# Designing a minibinder for a fungal metalloproteinase

The target is an extracellular metalloproteinase from Agaricomycetes, possibly a single domain of it.

Target sequence: MELTVGSEAIGEVWANILHNVYAKLVGSHGFASDAFTNPNSSAGNVVFLRLFYDALLLQPCNPTMVQARAAWIQADASRYKGKHKCTLWKAFASRGLGSGAVSGTYKDSTTVPSGC

Starting binder, 84 residues: QRLSMEELKRRVAEILERLLESSEDPELKEVIRAALRGENVIAMAYVDDEGRIAGIFLFDLVTGEAYYVTVTRDGDLNVRRLEQ

Here is the predicted structure of the unmutated complex.
Amino acid sequence: MELTVGSEAIGEVWANILHNVYAKLVGSHGFASDAFTNPNSSAGNVVFLRLFYDALLLQPCNPTMVQARAAWIQADASRYKGKHKCTLWKAFASRGLGSGAVSGTYKDSTTVPSGC
Amino acid sequence: QRLSMEELKRRVAEILERLLESSEDPELKEVIRAALRGENVIAMAYVDDEGRIAGIFLFDLVTGEAYYVTVTRDGDLNVRRLEQ
Repeated sequence: MELTVGSEAIGEVWANILHNVYAKLVGSHGFASDAFTNPNSSAGNVVFLRLFYDALLLQPCNPTMVQARAAWIQADASRYKGKHKCTLWKAFASRGLGSGAVSGTYKDSTTVPSGC
Repeated sequence: QRLSMEELKRRVAEILERLLESSEDPELKEVIRAALRGENVIAMAYVDDEGRIAGIFLFDLVTGEAYYVTVTRDGDLNVRRLEQ
């Protein structure tokens, strides 16, 4: 069994957000049935898998949701040259984690960066 | 922070095996079996400040089905299928 460990502080809410990210990536970039054995595919579920693990390496310990989102955006910039930037931002923004979101004051945002 | 990754894996496996035995949901059971085999399923454990497993996220990369298992301090399990 392959296991990853995270902080309870962002647990189920973050899992729901990531489920939406998956749906948006697959909807925009397609689906591959061999995702686990085809890491160079451009399919949305392969992209999701690669970004999931990359973001865990980039985020700080016990990240806020804003910090975790930032790690996903940076992971895409690093691995895919930002190819999925707007898809990711739209997915995060649709769940209140847009560009204006603030963790400390618990401020939701549906805003995306210009050009998206 | 007191538990090793090997101990956490063992405890997650125990929780998942309990769900496998008690669940009547065949889709959940198949996701659990795949997670235990390390095939096509992301498994992520969430720990509280005391290092106890408080939640488990299961995400099937082939079907897109996701589940969140809540673990209470009494050891009770609650499973939710995540919606888009």

The site includes the target's N-terminal segment, Met1 to Ser7, which pairs with the binder's first strand. Beside it lie a helix running through Glu8, Ala15, His19 and Tyr22, and a hydrophobic patch formed by Phe36, Phe48, Leu49 and Phe52.

All structures and binding effects here are computed, and none has been measured. Each trial makes swaps in the binder and is compared with the reference, the best design so far.

## Trial 1: Ala43Lys/Ala45Tyr/Val62Met

In the binder's first strand, Ala43 makes a backbone hydrogen bond to target Thr4, while Ala45 bonds likewise to Thr4 and Gly6 and rests against Leu3. Loop residue Val62 only grazes the target. With these swaps, is binding expected to drop?

Prediction: Yes, it drops. Lys43 forms a salt bridge with target Glu2, and Met62 meets Phe31, Ser33 and Phe36. However, Tyr45 pairs with target Leu3 and Val5, and the binder's first helix loses contacts there. The shifted strand register may be the cost, though no swap can be singled out.

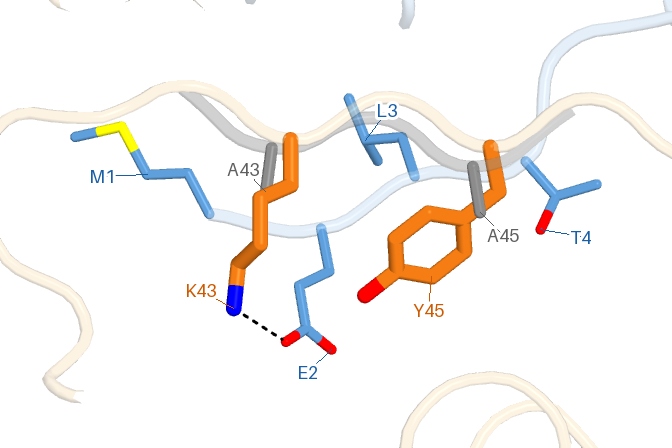
Ala43Lys and Ala45Tyr beside target Met1 to Thr4, with old side chains gray, new ones orange and target residues blue. Here and below, any dashes link polar atoms that lie close in one sampled model; the text goes by what most predictions agree on, which may be fewer bonds.

## Trial 2: Ala45Thr

Binder Ala45 pairs with the target strand and touches Leu3. If the budget covers only improved binders, does Ala45Thr qualify?

Prediction: It doesn't; binding falls sharply. The backbone bonds survive, but both Thr45 and binder Val12 lose contact with target Leu3. A branched, polar side chain may disturb this nonpolar packing.

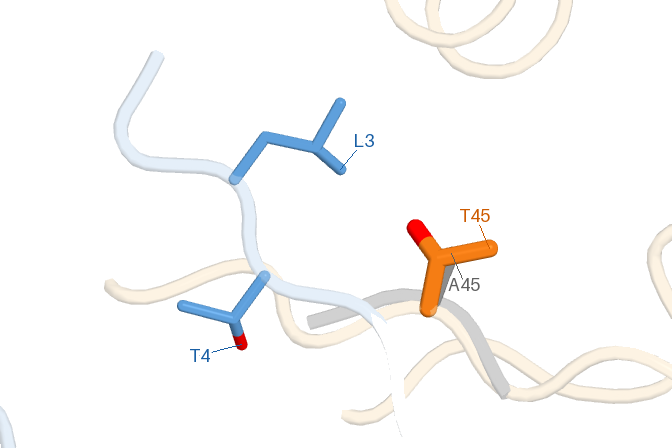
Ala45Thr with target Leu3 and Thr4.

## Trial 3: Asp48Lys/Phe57Met/Glu83Tyr

Binder loop residue Asp48 sits near the like-charged target Glu8. Phe57, in the second strand, lies against target Ala15, and loop residue Glu83 has little contact. Should this combination be prioritized?

Prediction: No, binding is much weaker. Lys48 finds no steady partner, Met57 reaches target Ala15 and Phe52, and Tyr83 stays peripheral. Binder Val47 loses its backbone bond to Glu8, which may outweigh any relief of repulsion.

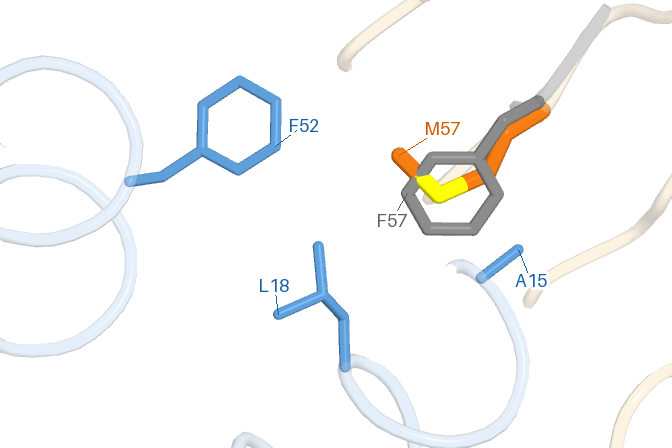
Phe57Met with target Ala15, Leu18 and Phe52.

## Trial 4: Leu61Ala

From a binder loop, Leu61 nestles against target Phe36, Phe48 and Leu49, and its backbone hydrogen-bonds to Tyr22 and Asn45. Would Leu61Ala outcompete the reference?

Prediction: No, it would plausibly lose by a wide margin. Ala61 retains only target Tyr22 and Leu49. A methyl group is probably too small to fill this hydrophobic patch.

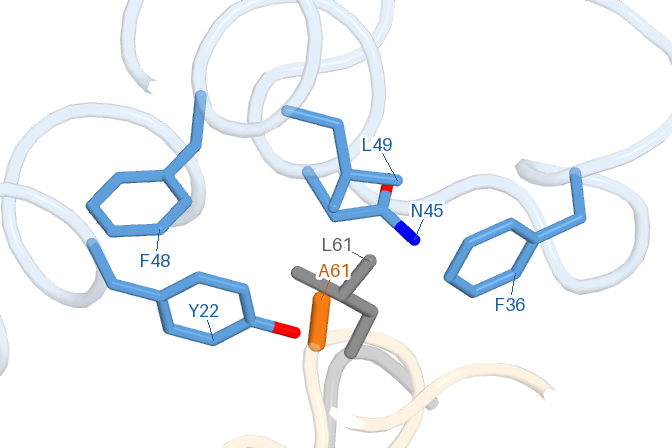
Leu61Ala with target Tyr22, Phe36, Asn45, Phe48 and Leu49.

## Trial 5: Leu61Ile

Binder Leu61, on that same patch, now becomes its isomer. Does Leu61Ile reduce affinity?

Prediction: No, it raises it, and this design becomes the reference. Ile61 has the same partners as leucine, so the contacts don't explain the gain. Branching nearer the backbone might steady the loop.

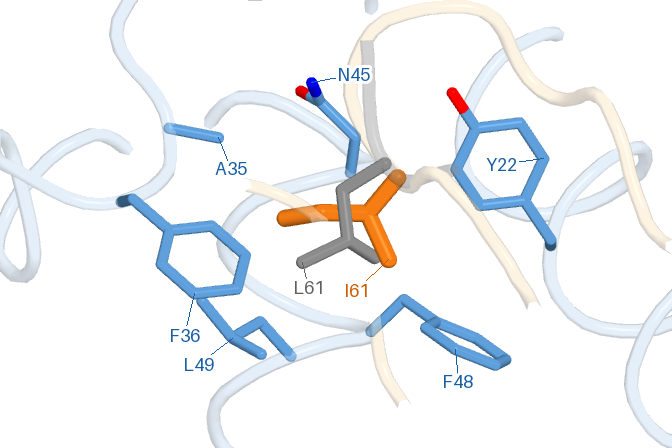
Leu61Ile with target Tyr22, Ala35, Phe36, Asn45, Phe48 and Leu49.

## Trial 6: Ala45Pro

Binder Ala45 bonds through its backbone to target Thr4 and Gly6. Is Ala45Pro positive, negative or null for affinity?

Prediction: Negative, most likely. Pro45 loses those bonds and only brushes target Leu3. Proline has no amide hydrogen to donate, which probably hinders strand pairing.

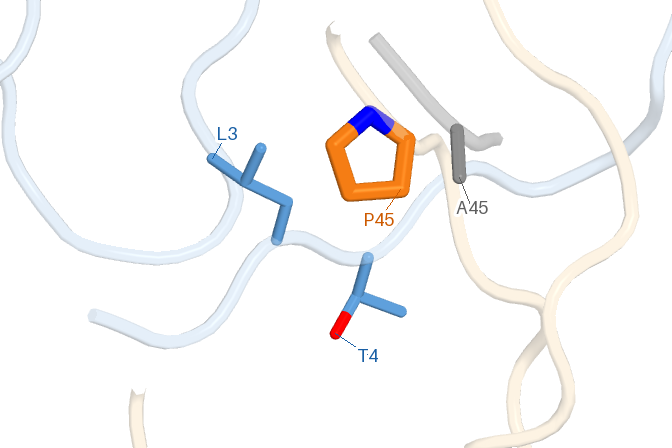
Ala45Pro with target Leu3 and Thr4.

## Trial 7: Asn40Ile

Binder loop residue Asn40 leans on target Phe36. Assume Asn40Ile is introduced: does modelled binding drop?

Prediction: Yes, it weakens. Ile40 still touches Phe36, and binder Ile61 gains target Tyr22, so the contacts offer no explanation. Asparagine may simply suit the loop's shape better.

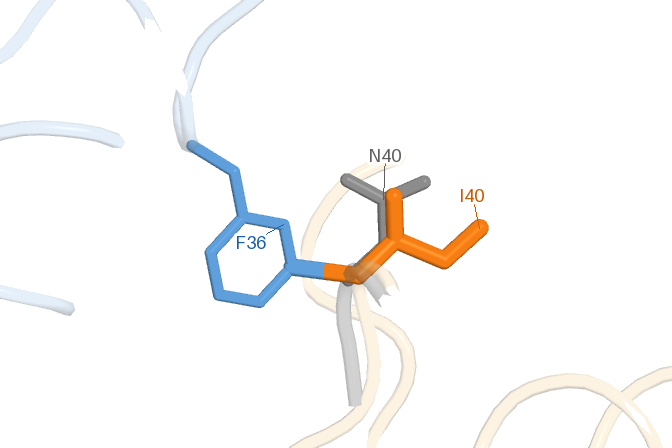
Asn40Ile with target Phe36.

## Trial 8: Tyr46Trp/Ile61Leu/Glu83Lys

Binder Tyr46, in the first strand, covers target Gly6, Ser7, Glu8 and Gly11. Ile61 occupies the hydrophobic patch, and Glu83 grazes target Asn16 and His19. Does this set earn a place in a budget reserved for improvements?

Prediction: It doesn't; binding goes down. Trp46 finds no new partner, Leu61 keeps the patch, Lys83 remains marginal, and binder Val47 loses its backbone bond to target Glu8. Undoing trial 5 probably contributes, leaving the other swaps' effects unresolved.

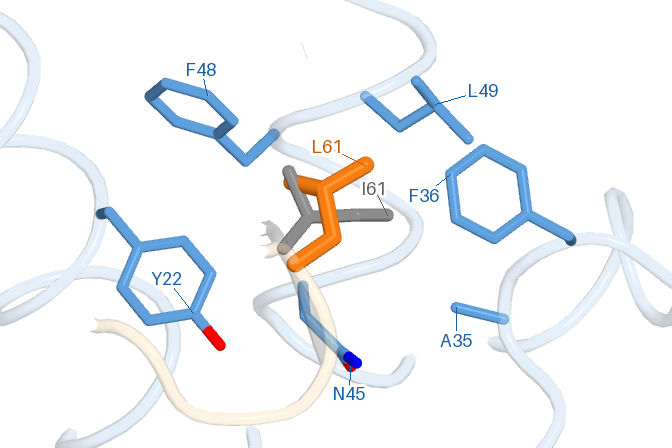
Ile61Leu with target Tyr22, Ala35, Phe36, Asn45, Phe48 and Leu49.

## Trial 9: Lys9Phe/Phe57Trp/Phe59Leu

Lys9, in the binder's first helix, touches target Leu3. In the second strand, Phe57 meets target Ala15, and Phe59 meets His19, Tyr22 and Phe48. Is this variant a priority to make?

Prediction: No, binding falls. Phe9 adds target Met1 and Trp57 adds Leu18 and Phe52, while Leu59 gives up His19. Binder Ile42 also loses target Phe48 and Leu49, so the new packing may come at the expense of existing fit.

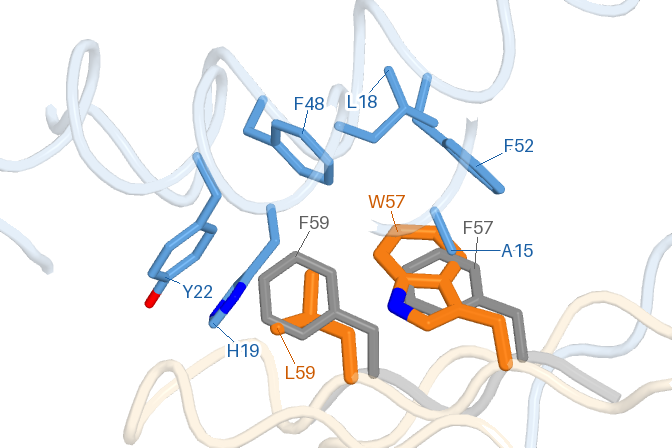
Phe57Trp and Phe59Leu with target Ala15, Leu18, His19, Tyr22, Phe48 and Phe52.

## Trial 10: Ala45Ile

Binder Ala45 points its methyl group at target Leu3. Would Ala45Ile beat the reference for the target?

Prediction: No, it would plausibly lose. Ile45 keeps Leu3 and the backbone bonds, but binder Met5 loses target Val5 and Ile42 loses Leu49. As with threonine, branching may unsettle the neighbors.

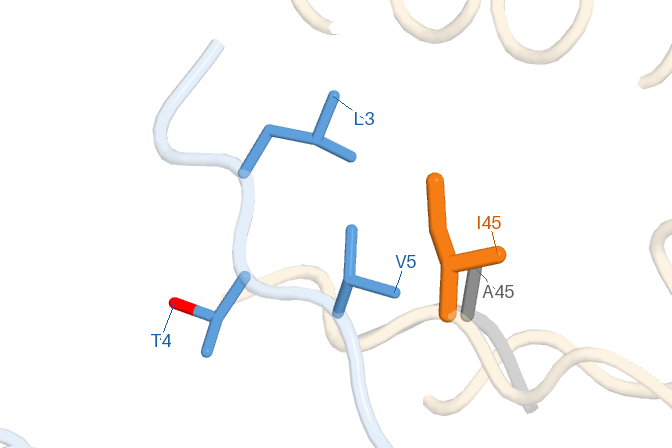
Ala45Ile with target Leu3, Thr4 and Val5.

## Trial 11: Ala45Tyr

This swap from trial 1 now comes alone, at the binder position paired with target Thr4 and Gly6. Does it lower affinity?

Prediction: Yes, it does. Tyr45 has no steady target contact, and binder Val47 loses its backbone bonds to Gly6 and Glu8. The ring appears to disrupt pairing farther along the strand.

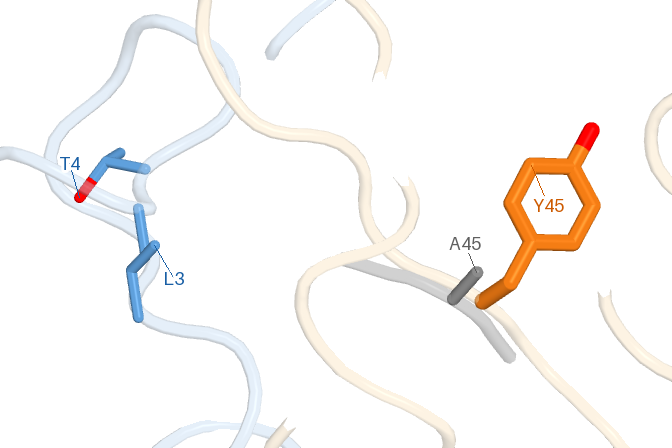
Ala45Tyr with target Leu3 and Thr4.

## Trial 12: Ile42Met

Ile42, in the binder's first strand, presses against target Phe48, Leu49 and Phe52. How does Ile42Met rate for affinity: positive, negative or null?

Prediction: Most likely negative. Met42 loses target Leu49, and binder Ile61 loses Phe48. Flexible methionine probably fills the patch less snugly than branched isoleucine.

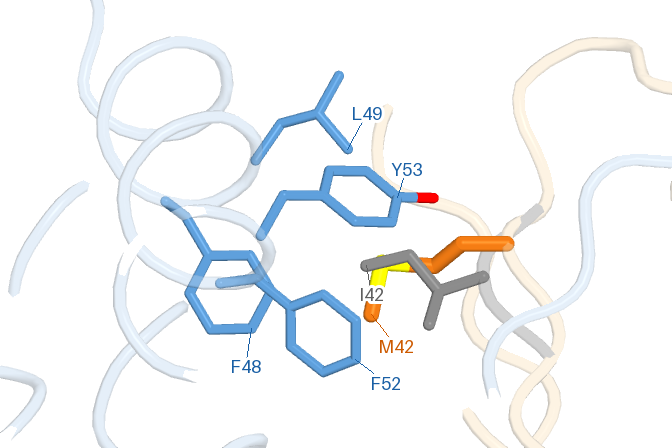
Ile42Met with target Phe48, Leu49, Phe52 and Tyr53.

## Trial 13: Phe59Ser

Binder Phe59 sets its ring against target His19, Tyr22 and Phe48. Suppose it becomes serine: is binding expected to drop?

Prediction: No, it rises, making this the new reference. Ser59 scarcely reaches Phe48, and the binder loses contacts at Asn40 and Gly64. Yet binder Phe57 gains target Leu18, and Ile61 gains Tyr22. Removing the ring may let these neighbors settle closer.

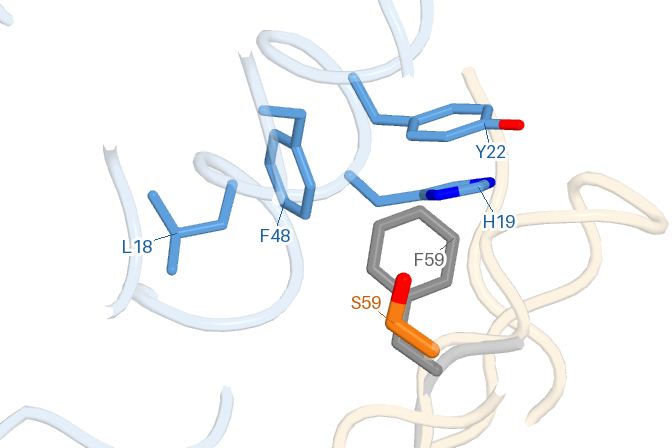
Phe59Ser with target Leu18, His19, Tyr22 and Phe48.

## Trial 14: Glu65Leu/Ala66Trp/Gln84Leu

In the binder's third strand, Glu65 grazes target His19 and Ala66 rests on it. Terminal Gln84 touches target His19 and Ala23. If only better binders get made, does this one qualify?

Prediction: It doesn't; binding declines. Leu65 makes no steady contact, and Leu84 keeps the same partners. Trp66 spreads over target Leu18, His19, Tyr22 and Phe48, while binder Phe57 loses Leu18. The ring may crowd the space opened in trial 13, though its effect isn't isolated.

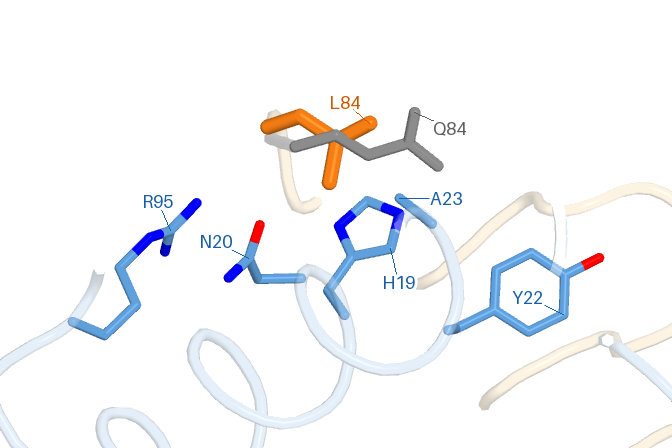
Gln84Leu with target His19, Asn20, Tyr22, Ala23 and Arg95.

## Trial 15: Ala45His

Binder Ala45 still touches target Leu3 and pairs with Thr4 and Gly6. Should Ala45His be prioritized?

Prediction: There is no particular reason to; binding is about unchanged, and alanine stays. His45 loses the backbone bonds and lies against target Glu2, while binder Tyr46 picks up Leu3. This rearrangement may compensate, so size alone cannot explain the results at this position.

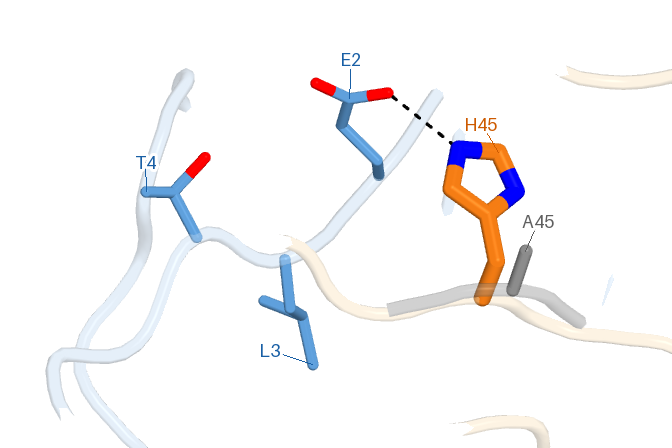
Ala45His with target Glu2, Leu3 and Thr4.

## Trial 16: Tyr46Phe/Val47Ile/Val62Ile

Binder Tyr46 now covers target Gly6, Ser7 and Gly11. Val47 touches target Val5 and makes backbone bonds to Gly6 and Glu8, while Val62 skims Tyr22, Phe31 and Ser33. Would this variant outcompete the reference?

Prediction: Yes, it plausibly would, and it becomes the reference. Phe46 adds target Glu8 and Trp14, Ile47 preserves the pairing, and Ile62 remains a light contact. Binder Ala43 and Met44 also gain contacts with target Thr4 and Val5, respectively. Closer packing along the strand is a likely reason, but the swaps share the credit.

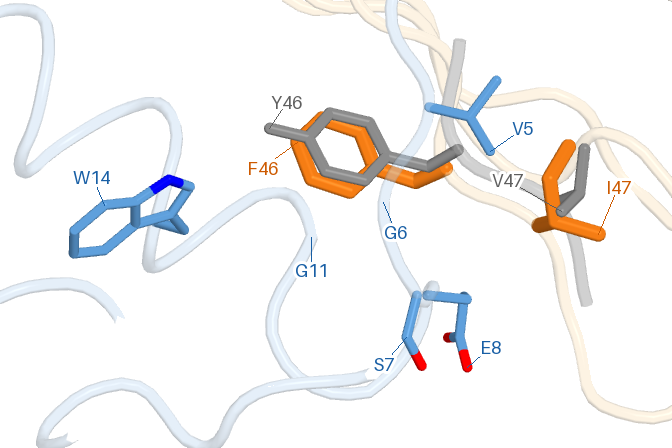
Tyr46Phe and Val47Ile with target Val5 to Glu8, Gly11 and Trp14.

## Trial 17: Ser22Thr

Ser22, in the binder's first helix, has no steady contact with the target. Does Ser22Thr reduce affinity?

Prediction: No, it leaves it about the same, and serine stays. Thr22 makes no steady contact either, so its extra methyl probably has little to act on.

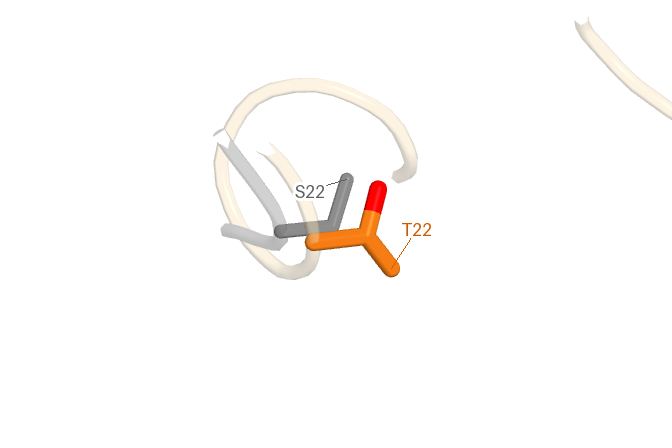
Ser22Thr, with no target residue near enough to draw.

## What this target wants from a binder

The best design comes from trial 16 and carries Tyr46Phe/Val47Ile/Phe59Ser/Leu61Ile/Val62Ile. It is predicted to bind far better than the start, with a confidently modelled interface.

Final sequence: QRLSMEELKRRVAEILERLLESSEDPELKEVIRAALRGENVIAMAFIDDEGRIAGIFLSDIITGEAYYVTVTRDGDLNVRRLEQ

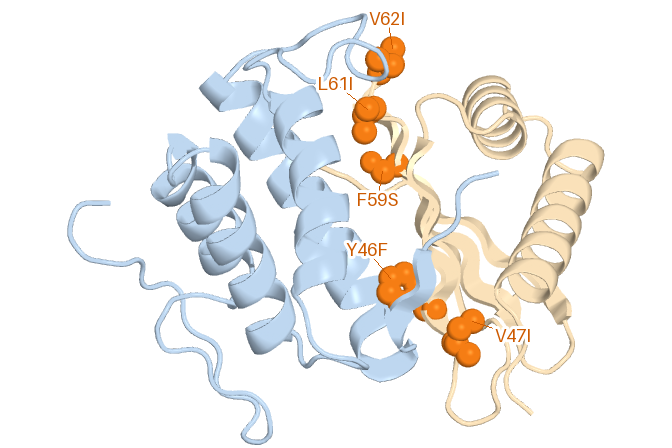
The final complex, with the target pale blue, the binder pale orange and side chains changed from the start as orange spheres.

The predictions favor a binder strand that pairs with target Thr4, Gly6 and Glu8 through positions 43, 45 and 47. Alanine suits position 45, where histidine only matches it and threonine, proline, isoleucine and tyrosine do worse. Phe46 and Ile47 are favored as a group with Ile62.

On the target's hydrophobic patch, the predictions favor isoleucine at binder position 42 over methionine, and at 61 over leucine or alanine. Along the target helix, they favor serine over phenylalanine at binder position 59, with Phe57 reaching target Ala15 and Leu18. The best design also keeps the salt bridge from binder Arg80 to target Glu12, although no trial tests it.

The changes to avoid are shrinking position 61, putting a branched side chain at 45, and adding bulk that displaces neighbors. Several variants gain contacts yet are predicted to bind more weakly, so a new contact has to be weighed against the pairing and packing it disturbs.